# Designing a minibinder for a Helicobacter tetratricopeptide repeat protein

Target sequence: MAQSINDGRGTVEDFWLKNHYAGIASRELKDYTNAIKYFQQACEFGYAASCNLLGSMYSNGKETKKDIKKANKYFQLACDGKDAYGCLNLGTSYYYGESIEQSYSQAFKHFQQAKESKIAESHLYFMLGIMYLEGQGCRLDKDKALEHFGIACDMGNDTACKNYAIIKQ

Starting binder: LHDGTGTPEGRERMREILFRNAIMHDDRALIARVKEREAAHAALPSPDAIPPADRKFDANLEEMAPVARPILARLEKEAQ

Modelled complex:
């Protein structure tokens, strides 16, 4: 529900909007120091999508000193703010134990949160397919595995298509 | 059965793809929000009835559009 400007929400939206796009523009110009600064300001003022982008920059050693532990903190902030990509990134870190204690139950929880936004991202449904197939963080459920691999396959994930076919046999 | 994300290198590639897709997804959501608001604003009795926060948000997005839009269009082509 959008908030009116007669409370503090209108002022907050103006601040994060400009910073979010300034971050994108700065990154395109390879001004990574300013891109990080702008995304951080937008994130601190409540724009969850910028929290995810900031975490992603820390997870990529080409644009800053790679720091997955810091990336995960920003992915958590993004996911807490209902950013589906933040939840997906954080779930992936939990799934593999990347600078965070490995936990299938936490990975599954965060992937389900990302799924609530119905983003068109095949990696999400592929990972859920694997988790249902192997009972990772959830009860093993072959039918749900097939369902999620099917969704990912329809999105162009060739490995999901192969998994669907193998499991269906 | 994995899509290559079982290795650190595969995860790095996946996160780069997600980064690009997240930017495009978010931009589409912001643009859709403005377009819905433009339709609602057109139904108002006068431009003076438009909430000031909506006008300021839309103006700020328009200020950033010449810088951001070509970048986002290029990212969309790269995603295809």
């Amino acid at each position: 529900m959008a908030q009116s400007i007669n409370d503090g929400r209108g002022t907050v939206e103006d601040f994060w909007l400009k910073n979010h796009y300034a971050g994108i523009a700065s990154r395109e110009l390879k001004d990574y120091t300013n891109a990080i600064k702008y995304f951080q300001q937008a994130c601190e003022f409540g724009y969850a999508a910028s929290c995810n982008l900031l975490g992603s920059m820390y997870s990529n050693g080409k644009e800053t000193k790679k720091d997955i532990k810091k990336a995960n903190k920003y992915f958590q902030l993004a996911c807490d703010g209902k950013d589906a990509y933040g939840c997906l990134n954080l779930g992936t870190s939990y799934y593999y134990g990347e600078s965070i204690e490995q936990s299938y139950s936490q990975a599954f929880k965060h992937f389900q949160q990302a799924k609530e936004s119905k983003i068109a991202e095949s990696h999400l449904y592929f990972m859920l397919g694997i988790m249902y197939l192997e009972g990772q963080g959830c009860r093993l459920d072959k039918d749900k595995a097939l369902e999620h691999f099917g969704i990912a396959c329809d999105m162009g994930n060739d490995t999901a298509c192969k998994n669907y076919a193998i499991i269906k046999q | 059965l994995h899509d290559g994300t079982g290795t650190p290198e595969g995860r790095e590639r996946m996160r780069e793809i997600l980064f690009r897709n997240a930017i495009m997804h978010d931009d589409r959501a912001l643009i859709a929000r403005v377009k819905e608001r433009e339709a609602a604003h057109a139904a108002l009795p006068s431009p003076d009835a438009i909430p000031p926060a909506d006008r300021k948000f839309d103006a700020n997005l328009e200020e950033m559009a010449p810088v951001a839009r070509p970048i986002l269009a290029r990212l969309e082509k790269e995603a295809q």

The site spans a series of target helices, from around Leu17 and Tyr21, past Tyr85 and Tyr96, to Asn163. The 80-residue binder meets it with an N-terminal loop and two helices. All structures and binding outcomes here are computed predictions, not laboratory measurements.

Each mutant is made from the running best and compared with it. Swaps always refer to the binder.

## The two helices

Binder Glu12 grazes the target near Lys62, Pro52 has no lasting contact, and Ala68 rests against target Tyr21. Does E12L + P52F + A68F help, hurt or do neither?

Prediction: It hurts badly, leaving no reliable bound structure. Phenylalanine may crowd Tyr21, but the swaps cannot be judged separately.

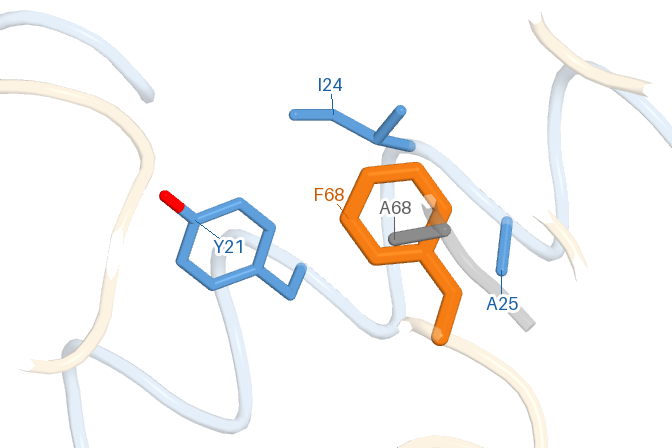
A68F beside target Tyr21, Ile24 and Ala25, with the old side chain gray, the new one orange and target residues blue. Throughout, dashed lines are the polar contacts of just the one model drawn; only those that persist from model to model count as bonds in the text.

Binder Gly6 brushes target Tyr96, and Lys56 touches target Asp14. Binder Arg15 hydrogen-bonds to target Asn89 and Ser93 and pairs with Glu98. Should we expect G6K + R15S + K56N to boost binding?

Prediction: No, expect a steep decline, with uncertain placement. Serine is probably too short to maintain the arginine's network, though the other swaps may contribute.

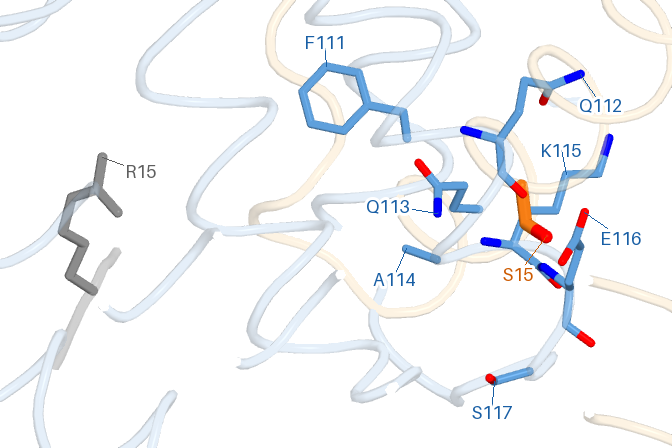
R15S overlaid on the earlier pose, with target Phe111 through Ser117.

Binder Glu16 forms a salt bridge with target Lys62, Leu61 touches target Leu17 and Tyr21, and Ile71 meets target Glu28. Is binding gained or reduced with E16K + L61F + I71V?

Prediction: Neither, so the running best stands. Binder Lys16 faces a like charge, Phe61 keeps the same partners, and Val71 adds target Ile24. The Lys62 bridge may be dispensable.

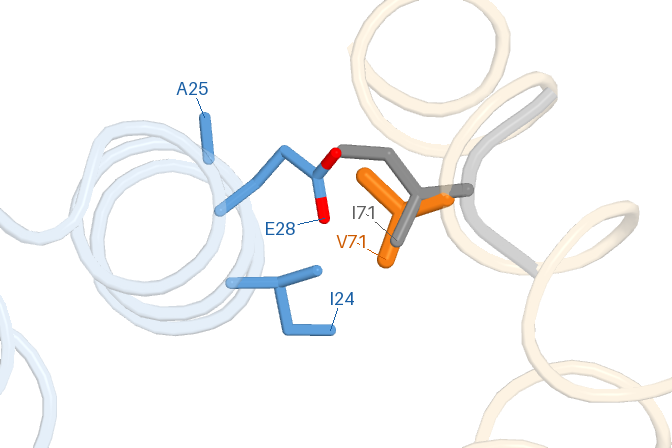
I71V with target Ile24, Ala25 and Glu28.

Binder Arg11 lies against target Tyr96 and pairs with Glu98. Binder Phe19 nestles among target Arg27, Leu53, Ser56 and Met57, while Ala22 touches target Tyr85. How does R11Q + F19Y + A22D rate?

Prediction: It hurts severely, and no dependable complex emerges. Removing a salt bridge or burying new polar groups could each be costly.

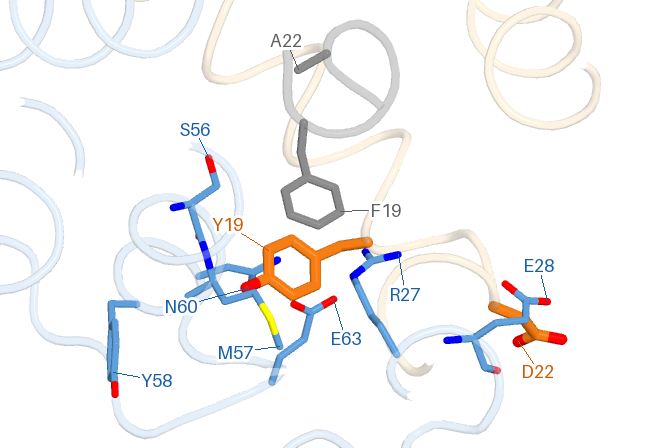
F19Y + A22D overlaid on the earlier pose, with target Arg27, Ser56 and Met57.

Binder Phe57 sits against target Trp16 and Leu17. Is F57W likely to strengthen binding?

Prediction: No, expect a large drop and an unsettled binding position. This lone swap suggests that the larger indole ring does not fit.

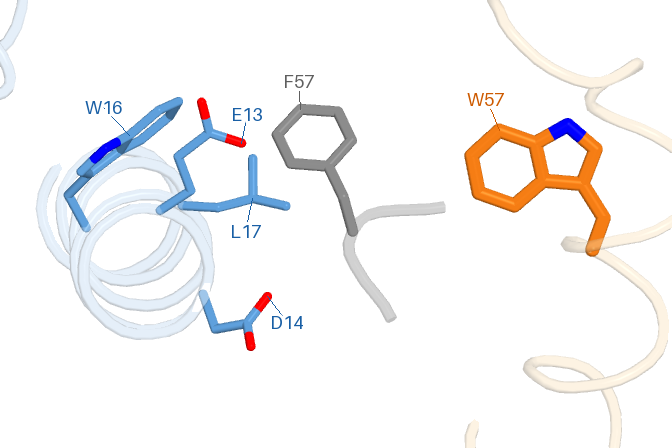
F57W overlaid on the earlier pose, with target Trp16 and Leu17.

## The N-terminal loop and neighboring helix

Binder Asp3 touches target Phe126 and Thr159, while Arg11 and Glu16 pair with target Glu98 and Lys62, respectively. Is binding gained or reduced with D3I + R11N + E16M?

Prediction: Greatly reduced, with no trustworthy arrangement. Losing binder Arg11 is again a suspect, but not an isolated one.

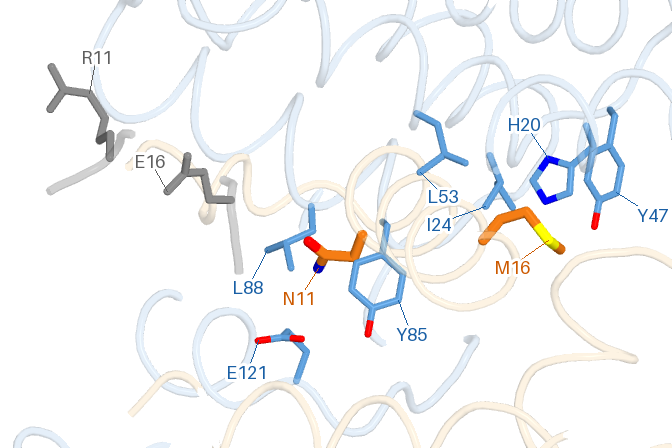
E16M + R11N overlaid on the earlier pose, with target His20, Leu53 and Tyr85.

Binder His2 leans on target Tyr95 and hydrogen-bonds to Tyr96. Does H2R help, hurt or do neither?

Prediction: It helps, and becomes the running best. Binder Arg2 hydrogen-bonds to target Tyr95, touches Ile130 and forms a salt bridge with Glu134. Its reach and positive charge probably outweigh the hydrogen bonds the loop loses to Tyr96.

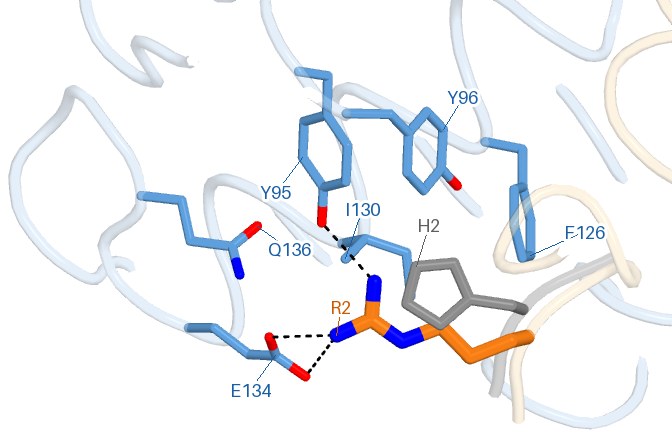
H2R with target Tyr95, Tyr96, Ile130 and Glu134.

## Around target Tyr21 and Tyr85

Binder Arg11 still pairs with target Glu98, Phe57 now touches target Asp14 and Leu17, and Val67 meets target Ala25. Should we expect a boost from R11M + F57Y + V67I?

Prediction: No, binding falls sharply and the placement is doubtful. Methionine cannot form the salt bridge, and the other swaps add bulk, so several causes are plausible.

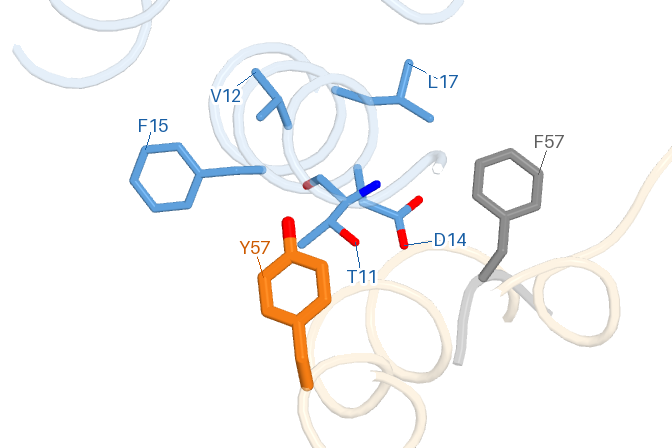
F57Y overlaid on the earlier pose, with target Asp14, Phe15 and Leu17.

Binder Asp26 hydrogen-bonds to target His20 and, through a backbone contact, Tyr21. Is binding gained or reduced with D26E?

Prediction: Reduced. Binder Glu26 keeps those bonds and reaches target Tyr47 and Ala49, but also approaches Asp83. Repulsion may explain the decline, along with binder Ile23 and His25 losing contact with target Ile24 and Tyr85, respectively.

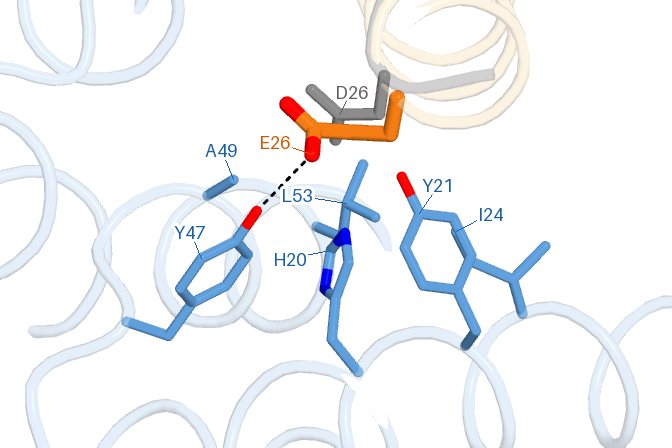
D26E with target His20, Tyr21, Tyr47 and Ala49.

Binder Met64 lies across target Leu17, Lys18 and Tyr21. How does M64L rate?

Prediction: It hurts greatly, yielding no credible complex. Both residues are hydrophobic, so shape is the likely issue: branched leucine may not fit where flexible methionine does.

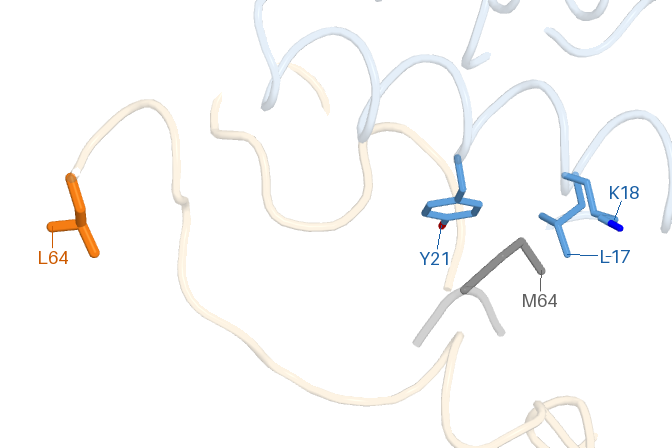
M64L overlaid on the earlier pose, with target Leu17, Lys18 and Tyr21.

Binder Leu18 touches target Leu88 and Glu121. Binder Asn21 meets target Tyr85 and hydrogen-bonds to Glu121, while Ala32 has no regular partner. Will L18H + N21W + A32I boost binding?

Prediction: No, expect a major decline without a well-defined complex. Polar histidine or bulky tryptophan could disturb this close-fitting patch.

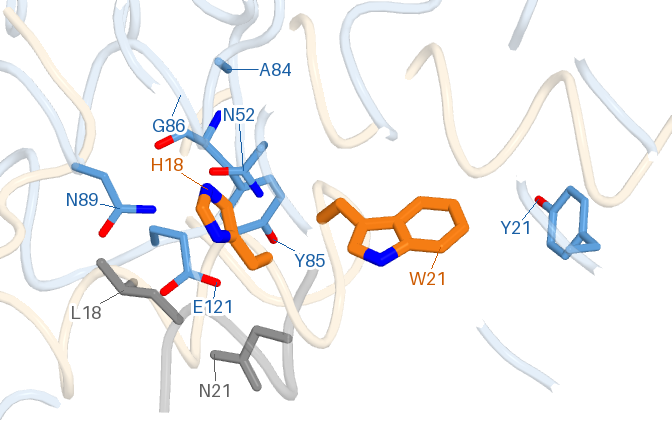
N21W + L18H overlaid on the earlier pose, with target Tyr85, Asn89 and Glu121.

## The loop and the helical faces

Binder Thr5 hydrogen-bonds to target Tyr96 and touches His123. Binder Asp27 skims target Tyr21 and Ile24, and Arg33 pairs with target Glu13. Is binding gained or reduced with T5P + D27L + R33K?

Prediction: Gained, and all three swaps carry forward. Binder Pro5 keeps the His123 contact and makes a backbone hydrogen bond to Tyr96. Leu27 settles against Tyr21 and Ile24, while Lys33 lets go of the target. A stiffer loop or better hydrophobic cover could be responsible, but neither is tested alone.

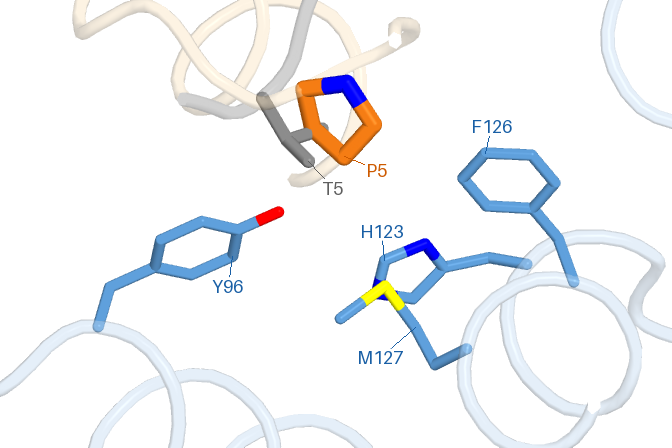
T5P with target Tyr96, His123 and Phe126.

Binder Ala22 touches target Tyr85, Glu38 has no stable partner, and Asn60 grazes target Asp14 and Lys18. Does A22S + E38R + N60E help, hurt or do neither?

Prediction: It is neutral and is not kept. Binder Ser22 adds a hydrogen bond to target Asn52. Binder Glu60 pairs with Lys18 as binder Glu63 releases it, which may be an even trade.

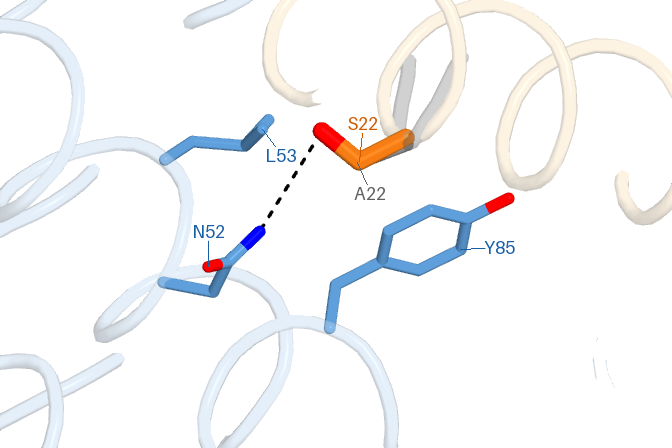
A22S with target Asn52, Leu53 and Tyr85.

Binder Glu16 pairs with target Lys62, while Pro45 and Pro66 make no consistent contact. Should we expect E16Q + P45D + P66A to boost binding?

Prediction: No, expect little change, so the running best stays. Binder Gln16 only brushes target Asn60 and Lys62, and binder Lys33 picks up target Glu13. These surface charge pairs seem easily exchanged.

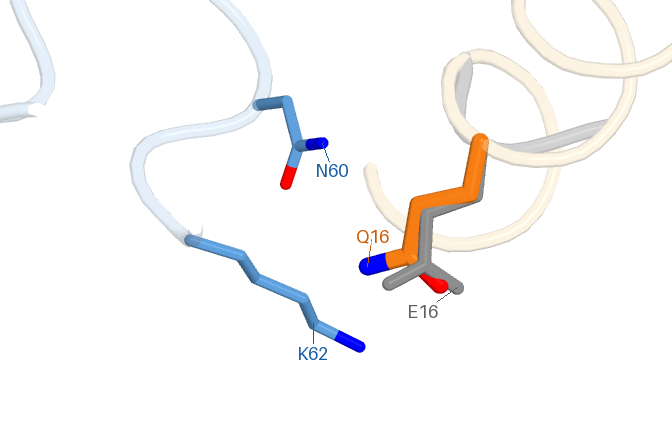
E16Q with target Asn60 and Lys62.

With binder Glu16 still bridging to target Lys62, is binding gained or reduced with E16R alone?

Prediction: Neither, and the swap is not kept. Binder Arg16 just grazes target Asn60. The bridge apparently contributes little, perhaps because water competes for both charges.

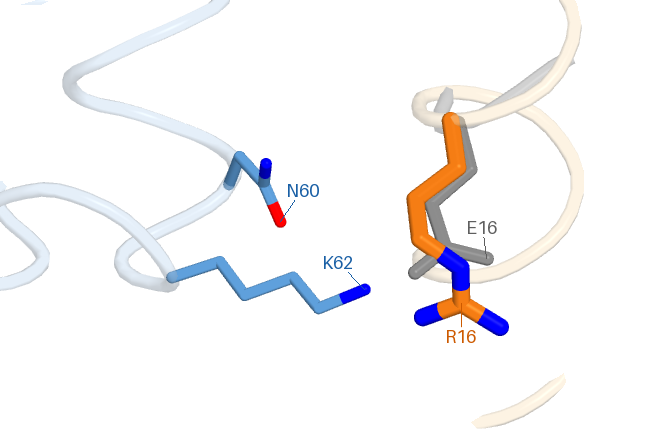
E16R with target Asn60 and Lys62.

Binder Arg2 pairs with target Glu134, Phe19 occupies the pocket by target Leu53 and Met57, and Ala22 touches target Tyr85. How does R2I + F19M + A22S rate?

Prediction: Neutral, leaving the running best in place. Binder Ile2 shifts to target Thr159, Lys162 and Asn163. Met19 retains only target Arg27 and Ser56, and Ser22 again bonds to target Asn52. New contacts may offset the losses, though the contacts alone do not settle this.

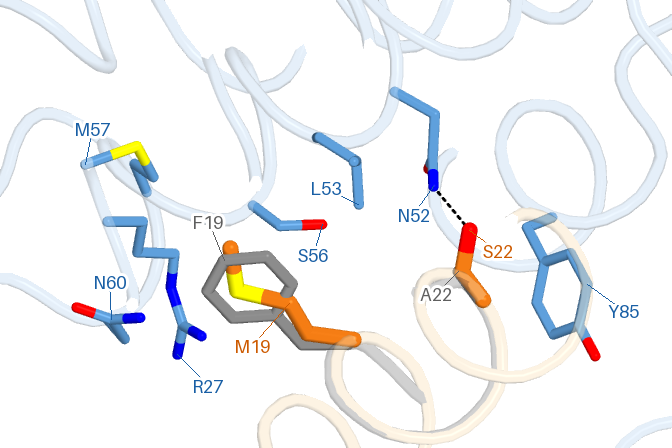
F19M + A22S with target Arg27, Asn52, Ser56 and Tyr85.

## What this target wants

The overall best carries H2R + T5P + D27L + R33K. It has a confidently modelled interface and is predicted to bind better than the start.

Final binder: LRDGPGTPEGRERMREILFRNAIMHDLRALIAKVKEREAAHAALPSPDAIPPADRKFDANLEEMAPVARPILARLEKEAQ

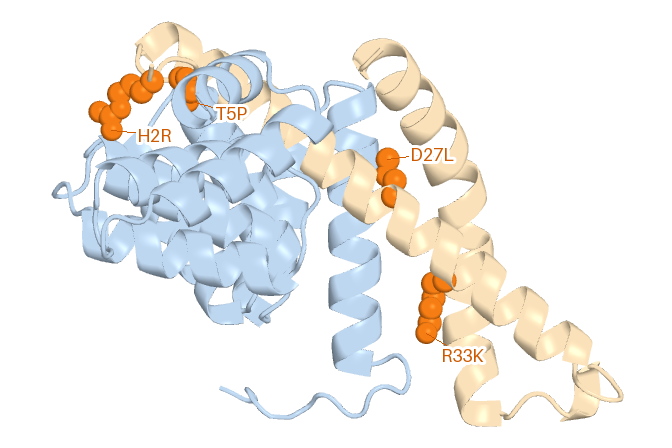
The final complex, with the target pale blue, the binder pale orange and side chains changed from the start as orange spheres.

At the binder's N-terminus, the predictions favor arginine at position 2, reaching target Glu134, although isoleucine is tolerated alongside other swaps. Pro5 and a hydrophobic Leu27 over target Tyr21 and Ile24 are favored as part of a combination.

In the first helix, the predictions favor keeping binder Arg11 and Arg15 by target Glu98, Leu18 and Asn21 by target Glu121, a hydrophobic residue at 19 and a small one at 22. This evidence comes entirely from combined swaps. Position 16 accepts acidic, neutral and basic side chains.

Single swaps give the clearest warnings. The predictions favor short Asp26 by target His20, and Phe57 and flexible Met64 against target Leu17. Avoid lengthening the acid, enlarging the ring or branching the chain at those positions, however conservative the swap looks.